Changing an antibody Fv against a PucR helix-turn-helix protein

The target is a PucR C-terminal helix-turn-helix domain-containing protein from Bacillales: MELEAFFTQSLGKVYEHDQLHGTSYIVTLEHNHLNISETAKTLFIHRNTLIYRIEKINEILNTDLKIAEELLKIQLALKIARLL

Our starting Fv, with heavy (HC) and light (LC) chains each numbered sequentially, is: VH: EVQLVESGGGLVQPGGSLRLSCEASEITSRIDGMNWVRQAPGKGLEWVSIITFLGRLIYADSVKGRFTISRDNSKNTMYLQMNSLRAEDTAVYYCARGDVDTGGRFWGQGTLVTVSS VL: QSVLTQPPSVSAAPGQKVTISCSGSSSQSGDQEFSWYQQLPGTAPKLLIYDNNLRPSGIPDRFSGSKSGTSATLGITGLQTGDEADYYCGTNDDETPGGVFGGGTKLTVL

Backbone model:
């Protein structure tokens, strides 16, 4: 109960956005290392594409993933999703 | 591996109704998308309906007002209520679900709906 | 509704490489991800590629995907007779949020 609610509040809007628009922002979050160049390389995408995706994700979640505490929350929510 | 089994297909007259079910063989994540996709005989794939993670119900224009998608997570089952059926609704109906771990989709084997006088 | 255009058929000999194209309309954004599905005769579709170039577990690496703008490409190397099937591309957009599929490409292995 609390785990599902935490996941829904943290990532639910990103999952729905991916379902509706054919994006893969969840995959972007799974590989986000705070280093734009390393993340873009891991995802096999251009740096500018990654920057755009991160900005869209920040807007969807109303957050700033450059803040380590916010990133940790999202990474925890992603691990919880695997348990659900 | 998730296995999906559709049921409820059959022969029905135009204007009739059917209810399709899609049951998962194991517990799946509630966060996966739940979809119906159909394929008319000898034709390609056509998206019919989706129920999103947050519970929004979205339909192809060709079925809006006639079809209703729903799910019952306690039974791990998705439904498609089909009313006012037409000949062009004749197809194999597949259920499909996403998987958080793979980001892909799982498909059932399909159930045939035939709308004919 | 969005349209994805695929060639109706392609063919190649066993062991060769084949590519299958999928061209999107101008209404699709550059941020959309493409998927590819294999449908063997008499069976349900199976996911081969998601998010343009990712393979689900169990799909061999001789299947590959790529995207350029609003177009996607499926590559199959080391072609086998068991690859003879219909192949569909798919994506989502604002007009078809549940998804849109290409018309399909029949692969014949000669």

Every structure and binding outcome here is computed, and none is measured in the lab.

1. Assuming the binder acquires HC p.Ile31Pro and p.Arg56Tyr, we expect a less stable complex. Ile31 ordinarily rests against target Phe7 and Tyr15, and Arg56 forms a salt bridge with target Glu16. Proline restricts the backbone and tyrosine lacks the charge, so either could hurt, but no reliable pose emerges to tell us.

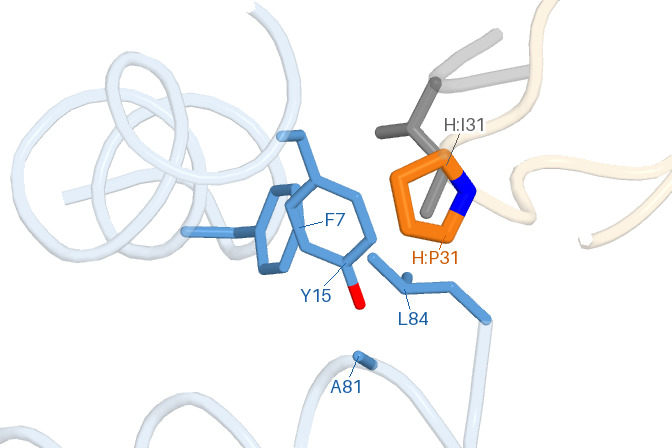
HC p.Ile31Pro beside target Phe7 and Tyr15, with the old side chain gray, the new one orange and target residues blue. Here and below, any dashes link polar atoms that lie close in one sampled model; the text follows the consensus of the predictions, so the two can differ.

2. Carrying HC p.Ile31Met with LC p.Asp51Leu and p.Asp94Arg, the modelled complex appears about as stable as the starting one. Flexible Met31 keeps the aromatic contacts, reaches target Leu84 and adds a backbone hydrogen bond to target Gln19. Meanwhile, LC Leu51 only grazes target Ser24, and LC position 94 loses its hydrogen bond to target His21. Gains and losses may cancel, and we keep the start.

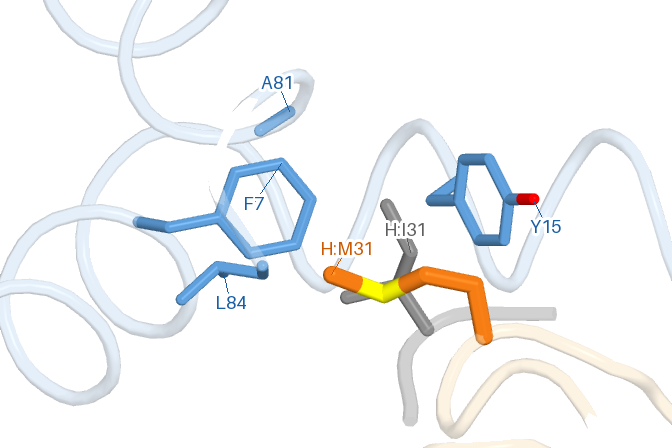
HC p.Ile31Met near target Phe7, Tyr15 and Leu84.

3. Under HC p.Arg30Leu, p.Gly33Phe and p.Thr52Ile, predicted affinity goes down. Leucine cannot replace Arg30's salt bridge to target Glu4, nor isoleucine Thr52's hydrogen bond to target Glu16, and a ring at 33 may crowd target Gln19. Without a dependable pose, these remain guesses.

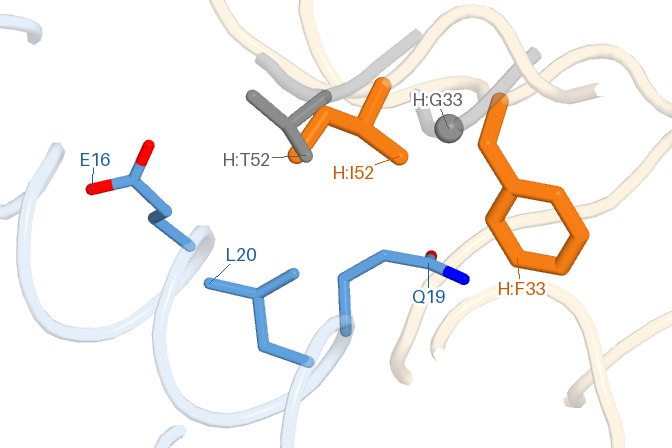
HC p.Thr52Ile and p.Gly33Phe with target Glu16, Gln19 and Leu20.

4. With HC p.Phe53Trp and LC p.Gln32Leu, computed binding is down against the best design so far. HC Phe53 lies on target Phe7 and Gly12, while LC Gln32 hardly meets the target. Tryptophan may be too bulky there, although the mutant's placement is too uncertain to check.

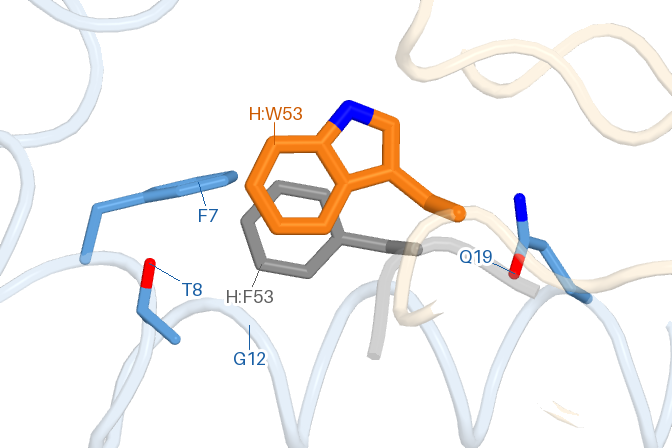
HC p.Phe53Trp among target Phe7, Thr8, Gly12 and Gln19.

5. The mutant with HC p.Ile31Val and LC p.Asn53Phe is a weaker predicted binder. Valine may reach target Phe7 and Tyr15 less well than isoleucine or methionine, and LC Asn53 has no steady contact to lose. With no trustworthy pose, we cannot separate the changes.

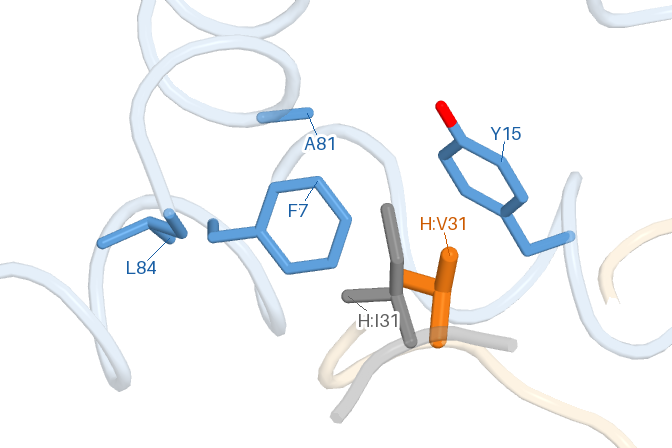
HC p.Ile31Val near target Phe7 and Tyr15.

6. We classify HC p.Arg30Gln and p.Phe53Lys with LC p.Asn92Leu as affinity-reducing in the prediction. These remove the charge facing target Glu4, put a charge beside nonpolar target Phe7, and remove the amide that bonds to target Gln19's backbone. The pose is again unresolved, so the cause stays open.

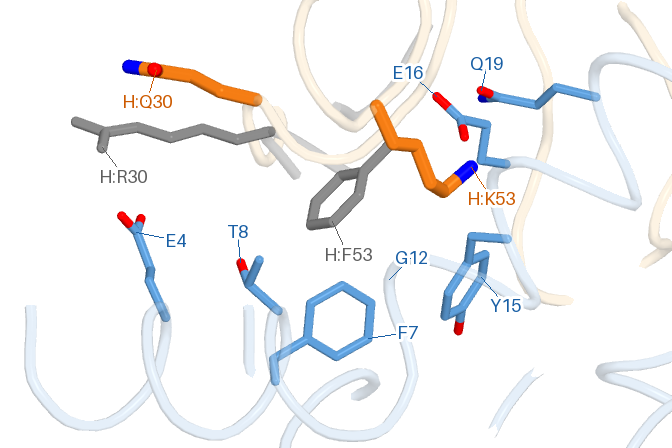
HC p.Phe53Lys and p.Arg30Gln with target Glu4, Phe7, Gly12 and Gln19.

7. If the binder acquires LC p.Leu54Val and p.Asp93Met, the complex should be about as stable as before in the model. Asp93 only brushes target Leu20, and neither new residue makes steady contact. Elsewhere, HC Arg56 loses its salt bridge to target Glu16, so that bridge may be dispensable. We still keep the start.

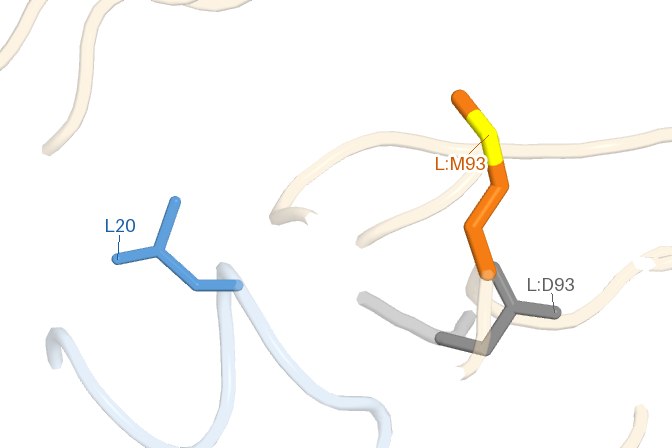
LC p.Asp93Met and target Leu20.

8. Carrying HC p.Thr52Met and LC p.Asp31Asn, the predicted complex looks as stable as the best design so far. Met52 still touches target Glu16, but without the hydrogen bond or the contact with target Leu20. LC position 31 trades target Tyr25, Tyr52 and the Arg53 salt bridge for a hydrogen bond to target Thr49. The pose shifts, and new contacts, such as HC Val100 on target Ile26, may compensate. Neither change is kept.

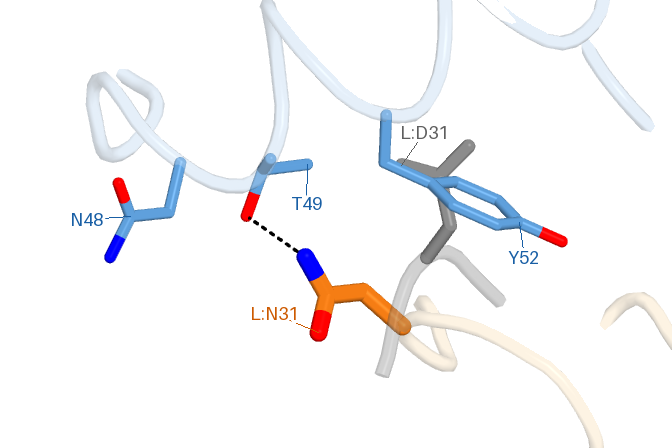
LC p.Asp31Asn near target Asn48, Thr49 and Tyr52, with the old binder laid onto the new pose.

9. Under HC p.Phe53Ile and LC p.Asp93Leu, predicted affinity goes up. HC Ile53 keeps target Phe7 and the backbone hydrogen bond to target Gln19, leaves Gly12, and now packs against target Tyr15, Glu16 and Gln19. A compact, branched side chain may fit this helical surface better than a ring. LC Leu93 only skims target His21, though we cannot exclude a contribution. Both changes go forward.

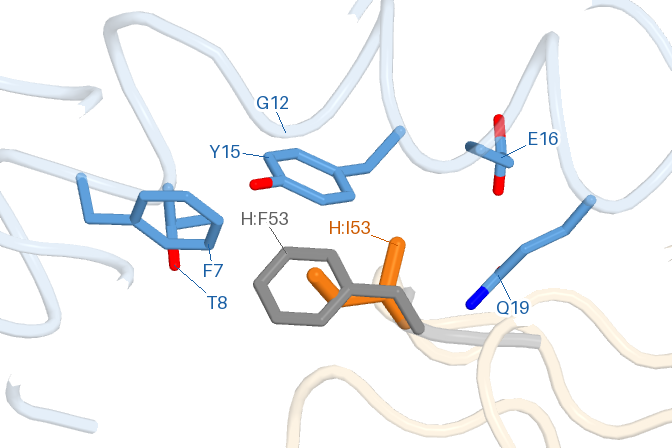
HC p.Phe53Ile among target Phe7, Tyr15, Glu16 and Gln19.

10. With HC p.Arg30Pro and p.Leu54Phe, computed binding is far down against this new best design so far. Arg30 pairs with target Glu4, and Leu54 lies across target Gly12, Lys13 and Glu16. Lost charge, a stiffened loop or extra bulk could each matter, and no credible pose settles it.

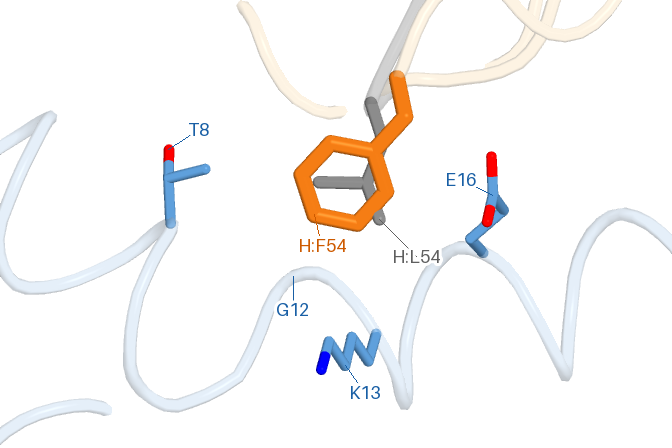
HC p.Leu54Phe beside target Thr8, Gly12, Lys13 and Glu16.

11. The mutant with HC p.Leu54Ile and LC p.Leu93Phe is a far weaker predicted binder. Isoleucine matches leucine's size but branches nearer the backbone, which may spoil the fit over target Gly12. The ring at LC 93, a position marginally touching target His21, could also be responsible, since the pose is undetermined.

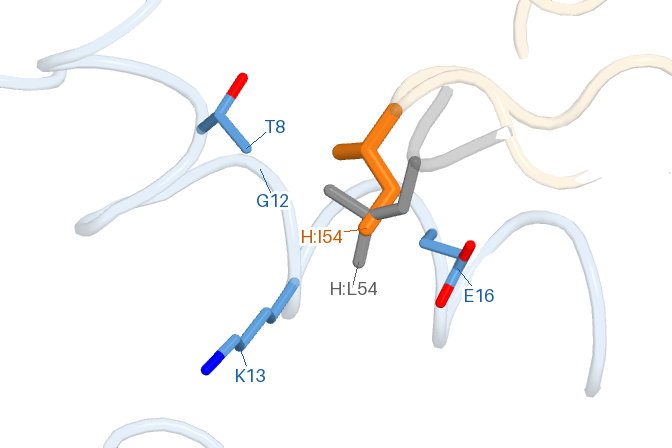
HC p.Leu54Ile beside target Gly12, Lys13 and Glu16.

12. HC p.Leu54Phe and p.Arg56Leu with LC p.Asp94Gln are classed as strongly affinity-reducing by the computation. Both HC changes alter contacts with target Glu16, one removing its salt-bridge partner, while LC Asp94 now scarcely touches target His21. We get no reliable pose, but notice that position 54 is involved again.

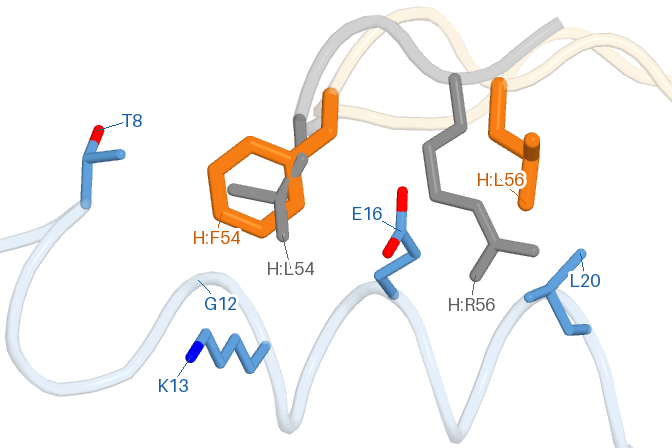
HC p.Leu54Phe and p.Arg56Leu with target Gly12, Lys13, Glu16 and Leu20.

13. Assuming the binder acquires HC p.Asp101Arg and LC p.Asn92Phe, we expect a more stable complex. LC Phe92 gives up asparagine's hydrogen bonds to the backbone of target Leu20 and Gly22 but still covers Leu20, His21 and Gly22, perhaps burying more surface. HC position 101 moves off target Gly22 to graze Thr23, Ser24 and Val27. The contacts do not clearly explain the gain, and we keep both changes.

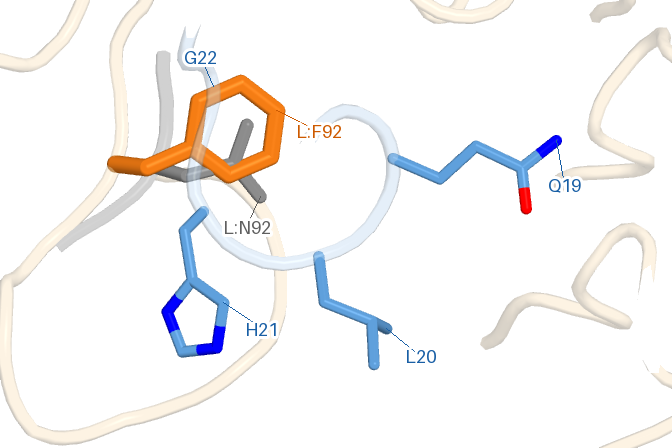
LC p.Asn92Phe against target Leu20, His21 and Gly22.

14. Carrying HC p.Leu54Phe and p.Ile58His, the modelled complex appears far less stable than the best design so far. Phe54 retains leucine's partners and adds target Thr8, and His58 packs against target Leu20, which isoleucine only brushes. Added contacts do not account for the loss, though the recurrence of Phe54 suggests a poor fit.

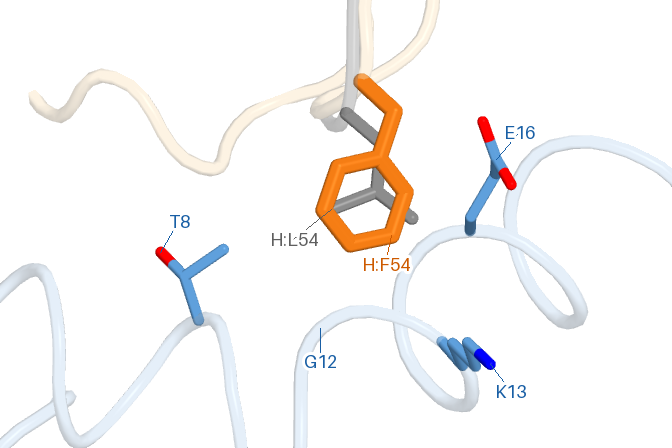
HC p.Leu54Phe with target Thr8, Gly12, Lys13 and Glu16.

15. Under HC p.Arg30Pro and p.Leu54Phe with LC p.Thr96Arg, predicted affinity goes down. Pro30 touches target Glu4 and Leu84 but cannot form the salt bridge, and Phe54 again extends to target Thr8. LC position 96 loses its faint contact with target Leu20, and LC Asp31 its salt bridge to target Arg53. The lost charge pairs may contribute, alongside Phe54.

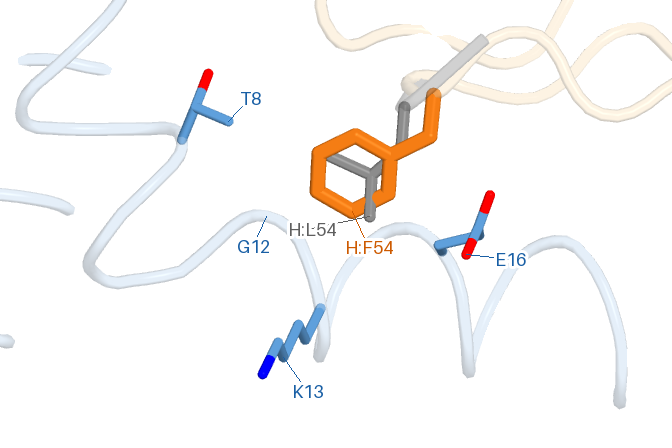
HC p.Leu54Phe over target Thr8, Gly12, Lys13 and Glu16.

16. With HC p.Ile58His, p.Gly98Arg and p.Gly103Gln, computed binding is up. Neither glycine makes steady contact, whereas Arg98 hydrogen-bonds to the backbone of target Asp18 and Thr23 and packs on Gly22, and Gln103 meets target Val27. HC Ile50 and Val100 gain contacts, while LC Asp31 and Glu33 lose some. Longer side chains plausibly fill unused space. His58 again rests on target Leu20, which makes Phe54 the likelier culprit in mutant 14. All three changes are kept.

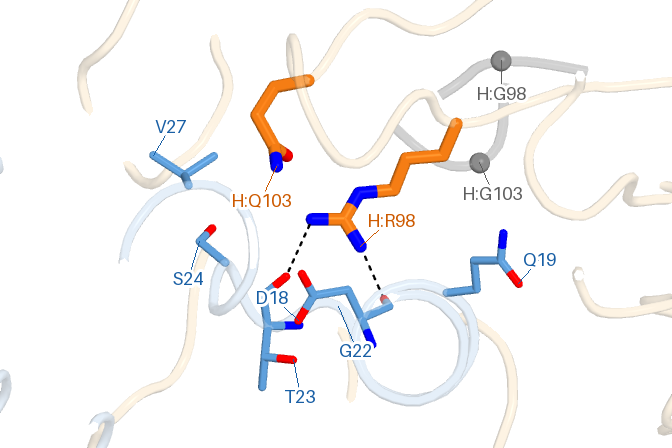
HC p.Gly98Arg and p.Gly103Gln with target Asp18, Gly22, Thr23 and Val27.

The best design overall combines mutants 9, 13 and 16, and is predicted to bind far better than the start, with a moderately confident interface: VH: EVQLVESGGGLVQPGGSLRLSCEASEITSRIDGMNWVRQAPGKGLEWVSIITILGRLHYADSVKGRFTISRDNSKNTMYLQMNSLRAEDTAVYYCARRDVRTQGRFWGQGTLVTVSS VL: QSVLTQPPSVSAAPGQKVTISCSGSSSQSGDQEFSWYQQLPGTAPKLLIYDNNLRPSGIPDRFSGSKSGTSATLGITGLQTGDEADYYCGTFLDETPGGVFGGGTKLTVL

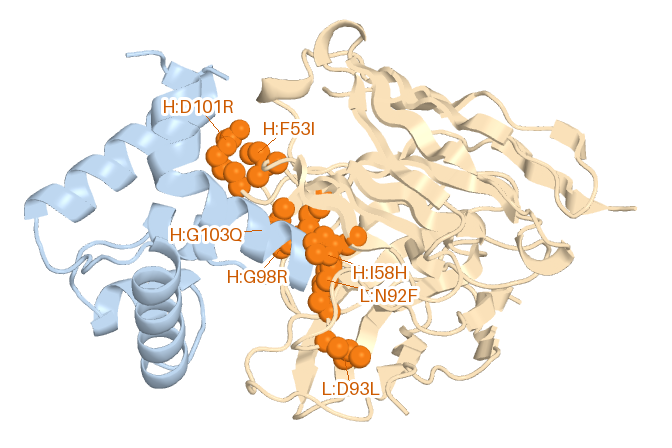
The final complex, with the target pale blue, the binder pale orange and side chains differing from the start as orange spheres.

So what does this target want? Along its surface from Phe7 to Leu20, the predictions favor compact nonpolar side chains at HC Ile53 and Leu54, with HC Ile50 and Val100 packing nearby. HC Thr52 and Arg56 offer target Glu16 a hydrogen bond and a salt bridge, although mutants lacking either can hold level.

Around target Leu20 to Gly22, the predictions favor rings at HC His58 and LC Phe92. They also favor long polar side chains in the third HC loop, with Arg98 reaching the target's backbone and Gln103 reaching target Val27. HC Arg101 ends up against target Glu30 and Arg82, the latter a possible repulsion. Acidic LC Asp31 and Glu33 complement target Arg53.

The predictions discourage replacing HC Leu54, especially with phenylalanine, as well as replacing HC Arg30 or putting tryptophan or lysine at HC 53. Since every mutant combines changes, these preferences are inferences, and additional contacts alone do not guarantee better predicted binding.